How do you grip a surface that mixes greasy side chains with glutamines and positive charges, some on helices and others on loops? A binder has to cover the hydrophobic parts while offering partners to the polar groups it takes away from water. That is the problem posed by our target, an HTH cro/C1-type domain-containing protein from Pseudomonadota.

The target sequence: MSSHQALVTPSQLGLILQATRKTHSLSQAALAKRIGLSQSRVSQLEQHAEELSVGQLLAWCAALDLQLAIGTRDGSADAQRFTEW

The starting design, a 94-residue minibinder: EITIRFTVKGKRFSLNLLEHYYNKKGDYIVNIFLVEYDDGDDDDDDGDPLLTDNVIVRISKGKIRYSLMPNHSLFSKETRKEIKKNIKKILKLL

Modelled complex:
């Protein structure tokens, strides 16, 4: 079962990255060291994800064990499995 | 710009409408971003995001179906009911 989240806005991306970092029990400083940024830059980018370069985003995802994928809009929606709520 | 905030069992949540469109089959697709926050220290602070999910709502011929959320098993029935109730509020605005 895929757990990919469709990215639509930079604000959404920032929240995803922040929550994922916390899931790994990583401080901003620890993440910064892993991806070659300052802690203050990590803090800034979590709040303003529109400022991420593609390269930075890919490095960030690698550090958090995340994968970026590009797919068609209909393919993603069709791949979803429905669970009763 | 539709955002709904609510609390259930002492946990704060937000639901953000990300997008809505008709797919190639004619189904109406609504993509909603769910965030659970930790308990912030004051009323103006949502706290830090703890969990995120996209809830995909598919409406076809009057039937409404919801996608599997990665964190579905972490939420009680009461919490899931409240999330669904607030999603329906968003749907009524569309």
């Amino acid at each position: 079962m895929s757990s990919h989240q469709a990215l639509v806005t930079p604000s959404q991306l920032g929240l995803i990255l922040q929550a994922t970092r916390k899931t790994h029990s990583l401080s901003q400083a620890a993440l910064a060291k892993r991806i070659g940024l300052s802690q203050s830059r990590v803090s800034q980018l979590e709040q303003h994800a529109e400022e991420l370069s593609v390269g930075q985003l890919l490095a960030w995802c690698a550090a958090l064990d995340l994968q970026l994928a590009i797919g068609t809009r209909d393919g993603s929606a069709d791949a979803q499995r429905f669970t009763e709520w | 710009e539709i955002t709904i905030r609510f609390t259930v069992k002492g946990k704060r949540f937000s639901l953000n409408l990300l997008e809505h469109y008709y797919n190639k089959k004619g189904d109406y697709i609504v993509n909603i971003f769910l965030v659970e926050y930790d308990d912030g220290d004051d009323d103006d602070d949502d706290g830090d995001p703890l969990l995120t999910d996209n809830v995909i709502v598919r409406i076809s011929k009057g039937k409404i179906r919801y996608s599997l959320m990665p964190n579905h098993s972490l939420f009680s029935k009461e919490t899931r009911k409240e999330i669904k109730k607030n999603i329906k509020k968003i749907l009524k605005l569309l």

All structures and changes in binding here are predicted, not measured. A script chooses the substitutions, and each candidate is built on and compared with the best design so far, the incumbent.

Consider N31I, T52Q, R58I and Y66F together. Relative to the starting design, predicted affinity is sharply lowered. The binder's Q52 still hydrogen bonds to target Q5, I58 still rests on target F82, and position 31 remains peripheral. F66 even adds a backbone hydrogen bond to target T83. These contacts do not explain the loss.

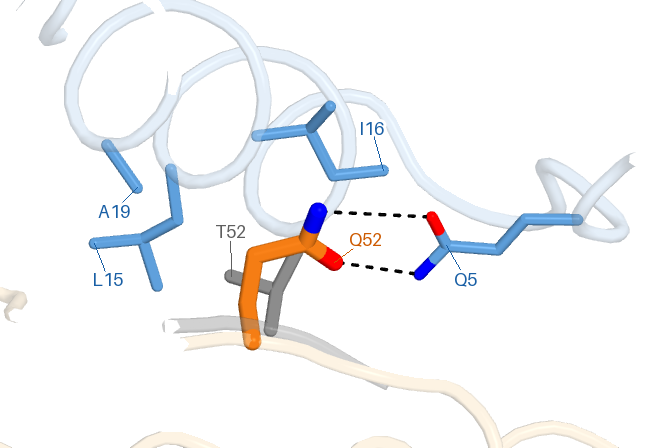
T52Q, with the old side chain in gray, the new one in orange, and target Q5, L15, I16 and A19 in blue. These views use one predicted model apiece and draw its polar contacts as dashes; the description keeps to bonds found in a majority of the models.

There is reason to expect that M69Q makes binding stronger. On the binder's fifth strand, methionine lies against target W85, whereas glutamine only grazes target H4, Q5 and A6. The benefit may come from rearranged neighbors: binder Y66 gains a backbone hydrogen bond to W85, L68 moves onto that tryptophan, and R65 forms a salt bridge with target E84. This candidate becomes the incumbent.

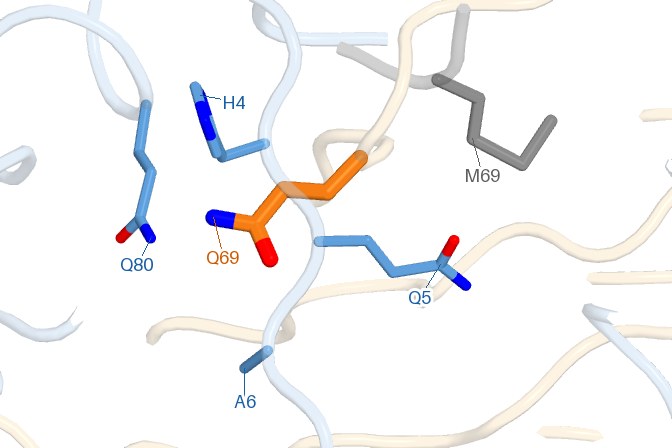
M69Q, with the old binder laid onto the new pose, near target H4, Q5, A6 and Q80.

If I had to sum up the prediction for K25D, T52V, Y66F and L68K in a word, it'd be worse, and by a lot. Binder V52 reaches target A19 but loses a backbone hydrogen bond to target Q5, and K68 leaves target W85. Binder N54 also loses its hydrogen bonds to target Q5, A6 and Q12. That disruption looks costly, though no single substitution can be blamed.

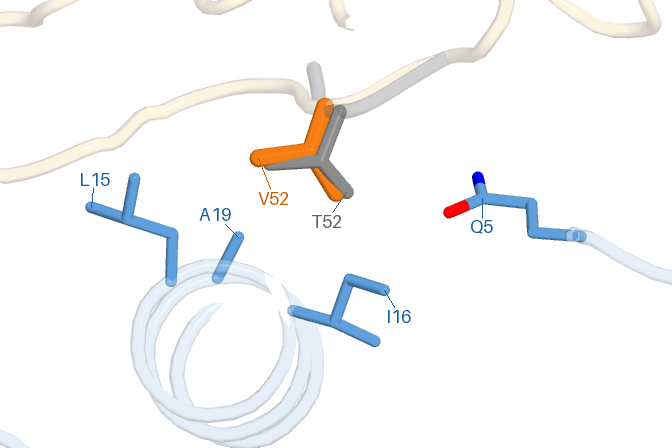
T52V beside target Q5, L15, I16 and A19.

Introduced into the binder's second strand, E19L gives a predicted affinity that is compromised. Leucine keeps the contact with target V8 but cannot replace glutamate's salt bridge to target R73, which suggests that the charge is useful here.

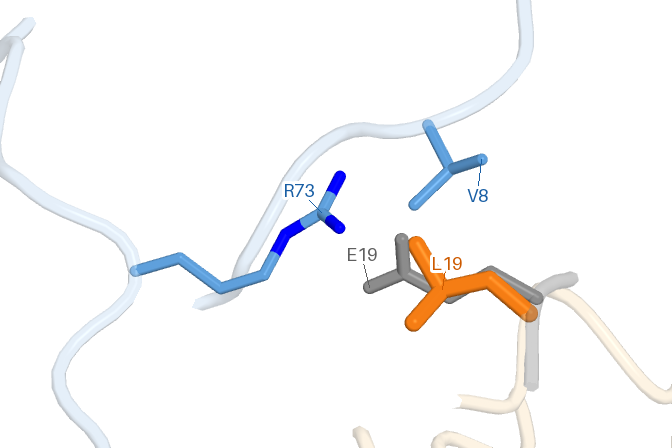
E19L with target V8 and R73.

Computed for Y37F, P49I, R65G and R80H: much weaker binding. In a binder loop, I49 keeps proline's contacts with target L15 and A19 but misses Q18. G65 gives up the salt bridge to target E84, H80 no longer reaches target W85, and F37 loses a faint contact with L15. Any of these losses could contribute.

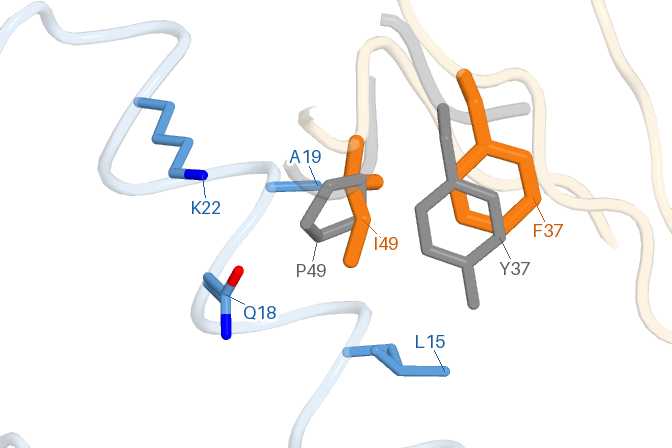
P49I and Y37F with target L15, Q18, A19 and K22.

Consider K25Y. Relative to the incumbent, predicted affinity is essentially neither raised nor lowered. Neither side chain at this binder loop position makes a lasting target contact, so the incumbent stays.

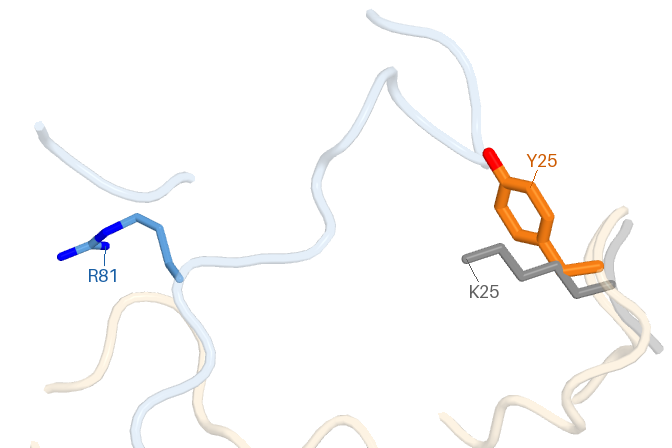
K25Y with target R81.

There is reason to expect that L18F, D48Q, Y66M and L68F together make binding far weaker. Binder F18 loses contact with target Q12, neutral Q48 forfeits the salt bridge to target K22, and F68 leaves target W85. M66 does lie against W85, but the set as a whole falls well short.

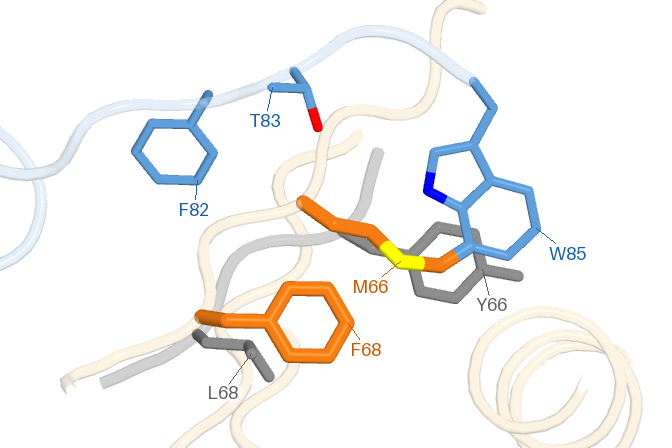
Y66M and L68F with target F82, T83 and W85.

Summed up briefly, the forecast for L18F, K25Q, L68V and K84E is much worse. Binder V68 trades target W85 for R81 and T83, and the new glutamate lacks lysine's hydrogen bond to the W85 backbone. F18 adds a contact with target A6, a reminder that a local gain need not mean a better design.

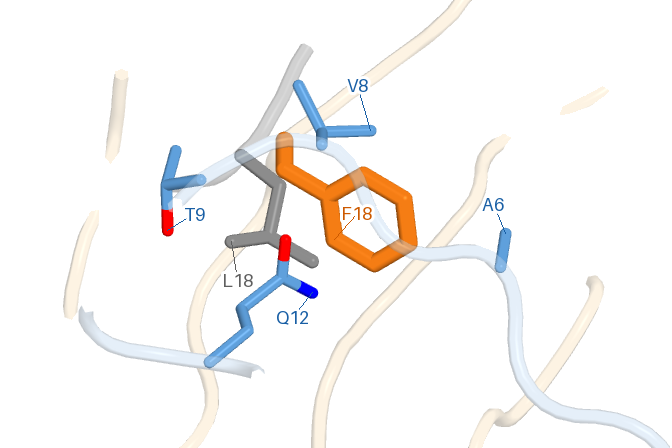
L18F with target A6, V8, T9 and Q12.

Introduced together, D53F, R65Y, N71D and L74S give a predicted affinity that is improved. On the fifth strand, binder position 65 swaps a salt bridge with target E84 for an aromatic contact with target F82. F53 only brushes target Q5, D71 and S74 have no steady partners on the target, and binder T52 gains a hydrogen bond to Q5. The meeting of rings is a plausible cause, but it is not isolated. All four substitutions pass into the new incumbent.

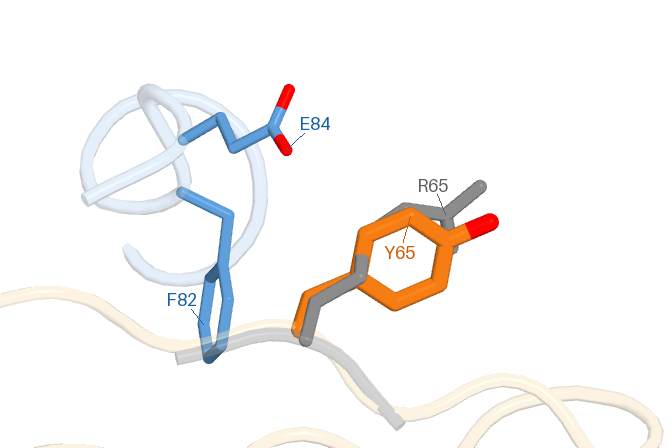
R65Y with target F82 and E84.

Computed for S67A: practically unaltered binding. Alanine sits against target F82 just as serine does, so the hydroxyl on this strand seems dispensable. The incumbent keeps serine.

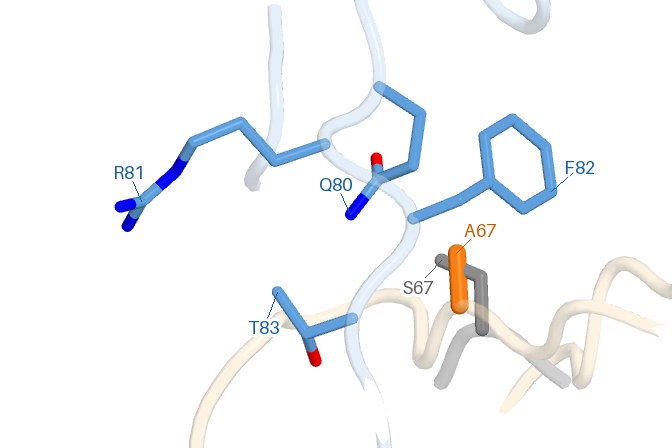
S67A with target Q80, R81, F82 and T83.

Consider K25N, F33S, I56Y and Q69L. Against the incumbent, modelled affinity is greatly lowered. On the binder's third strand, F33 covers Q12, L15 and I16 of a target helix, while little serine scarcely reaches Q12. Binder Y56 keeps its contact with target F82, and positions 25 and 69 stay marginal. Lost hydrophobic cover is the leading suspect, though untested alone.

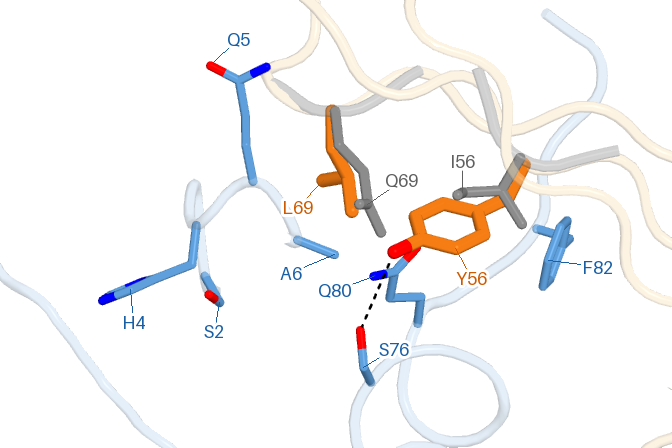
Q69L and I56Y with target S2, H4, Q5, A6, S76, Q80 and F82.

There is reason to expect that E19K makes binding much weaker. Lysine still touches target V8, but it puts a positive charge beside target R73. Together with E19L, this suggests a simple ordering: attraction is best, neutrality worse, and repulsion worst.

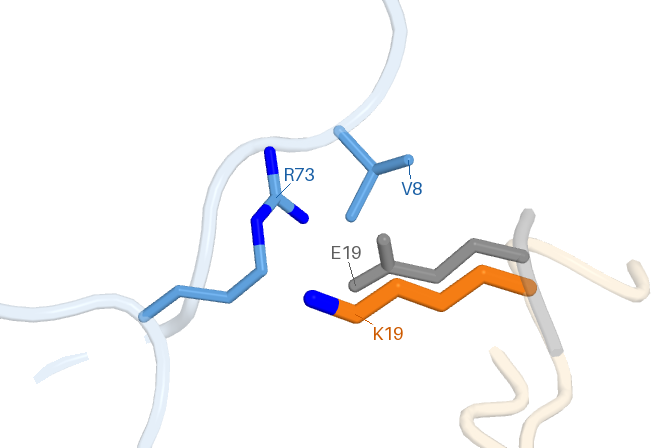
E19K with target V8 and R73.

In a word, the prediction for K84F is neutral. From the binder's helix, phenylalanine still meets target W85 but cannot hydrogen bond to its backbone. W85 exchanges binder L68, F75 and R80 for V57 and I64, perhaps an even trade. The substitution is not kept.

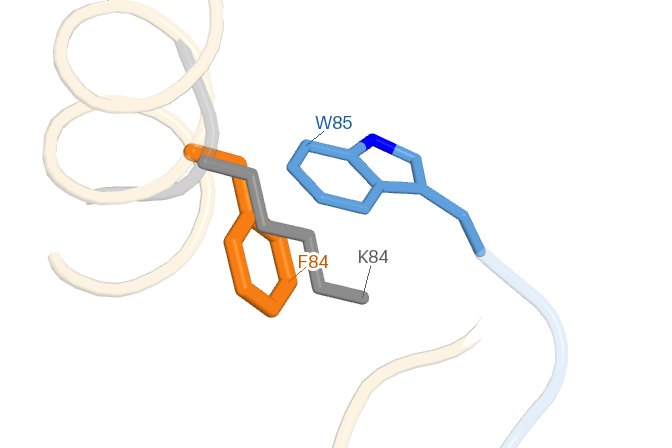
K84F with target W85.

Introduced into the binder, T52V, Y66F, L68S and Q69L leave predicted affinity badly compromised. V52 can hydrogen bond to target Q5 only through its backbone, and S68 leaves target W85 while F66 settles against it. The pose shifts, and binder N54 loses its hydrogen bonds, as it did in the earlier candidate containing T52V and Y66F.

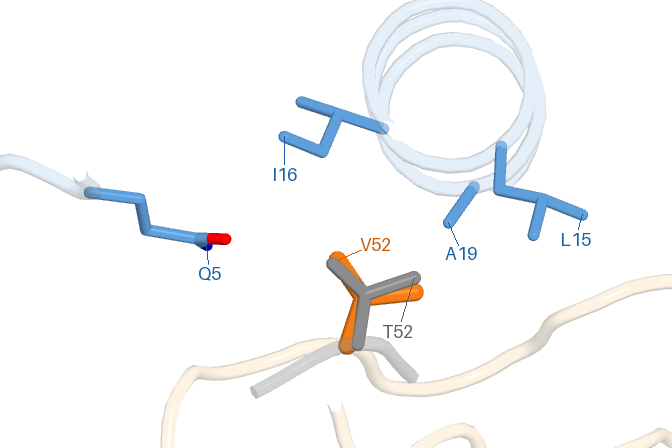
T52V near target Q5, L15, I16 and A19.

Computed for L18N, D48W, N54Y and R58Y: far weaker binding. On the fourth strand, binder Y54 leans on target Q5 and A6 but reproduces none of asparagine's hydrogen bonds, and W48 cannot form the salt bridge to target K22. N18 gains a hydrogen bond to target Q12, Y58 stays on target F82, and the pose moves. Bulk seems a poor replacement for matched polar groups.

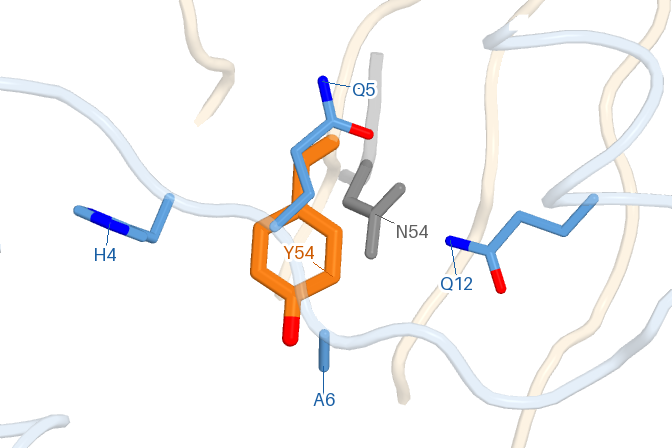
N54Y with target H4, Q5, A6 and Q12.

Consider S67E. Predicted affinity is about level with the incumbent, which stays. Glutamate contacts target F82 as serine and alanine do, so this position appears tolerant of both extra length and negative charge.

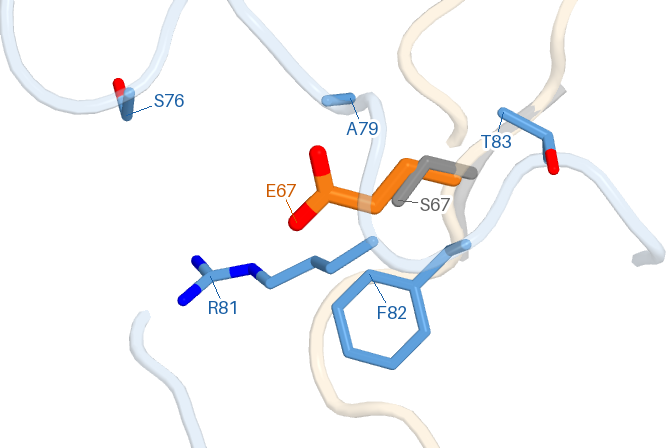
S67E with target S76, A79, R81, F82 and T83.

There is reason to expect that T52V alone makes binding far weaker. On the fourth strand, threonine hydrogen bonds to target Q5 and nestles against target I16. Valine has nearly the same shape, so the missing hydroxyl is a likely cause. However, the modelled complex is too uncertain for its contacts to be read.

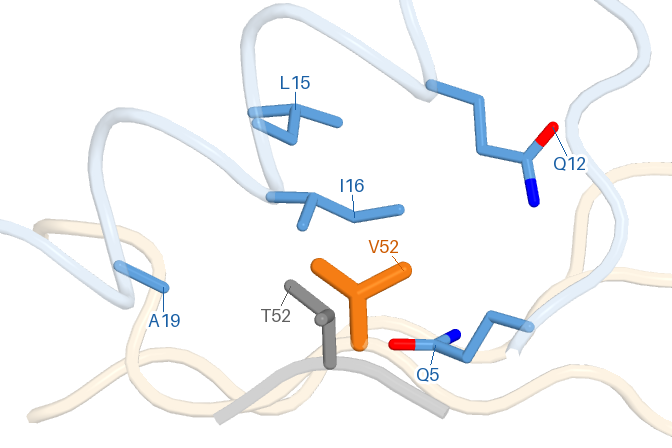
T52V with target Q5, Q12, L15, I16 and A19.

If I had to sum up the computed effect of L68F in a word, it'd be neutral. Phenylalanine loses leucine's contact with target W85, but binder I64 picks up that residue and hydrogen bonds to its backbone, possibly compensating. Leucine stays.

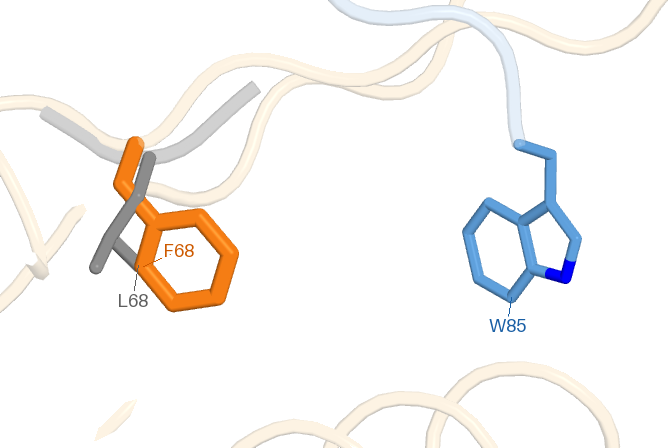
L68F with target W85.

Introduced by itself, L18F gives a predicted affinity that is severely compromised. On the second strand, leucine fits against both target V8 and Q12, while phenylalanine keeps only V8. Both are hydrophobic, so shape is probably what matters.

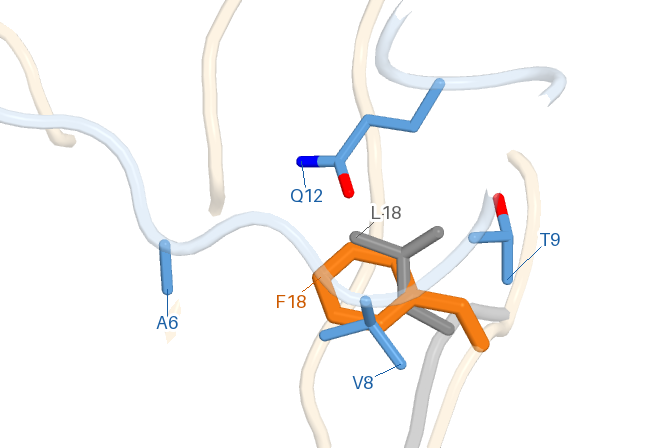
L18F beside target A6, V8, T9 and Q12.

The best design overall carries M69Q, D53F, R65Y, N71D and L74S. It is predicted to bind better than the start, with a confidently modelled interface.

Its sequence: EITIRFTVKGKRFSLNLLEHYYNKKGDYIVNIFLVEYDDGDDDDDDGDPLLTFNVIVRISKGKIYYSLQPDHSSFSKETRKEIKKNIKKILKLL

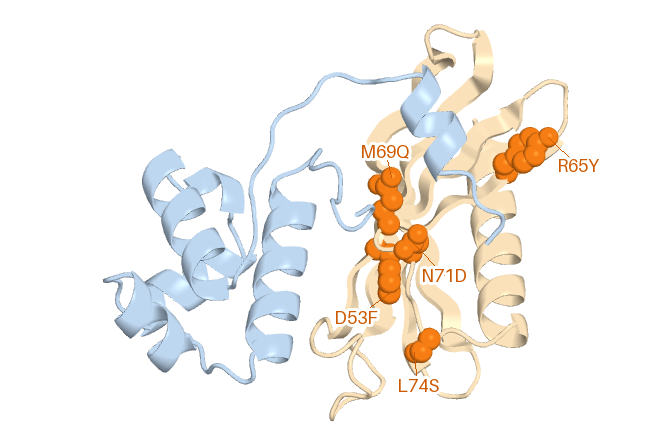
The final complex, with the target in pale blue, the binder in pale orange, and side chains that differ from the start as orange spheres.

So what does this target want? The predictions most clearly favor three binder residues tested on their own: leucine at 18 against target V8 and Q12, an acid at 19 facing target R73, and threonine at 52 between target Q5 and I16. Combined substitutions suggest also keeping a large hydrophobe at 33 over target L15 and I16, aspartate at 48 beside target K22, proline at 49 on the same helix, and asparagine at 54 for hydrogen bonds to target Q5, A6 and Q12.

On the binder's fifth strand, the predictions favor glutamine over methionine at 69 and, less certainly, tyrosine at 65 against target F82. Binder positions 67, 68 and 84, around target F82 and W85, tolerate the single substitutions tried. The things to avoid in the binder are phenylalanine at 18, a greasy or positive side chain at 19, and the loss of the hydroxyl at 52.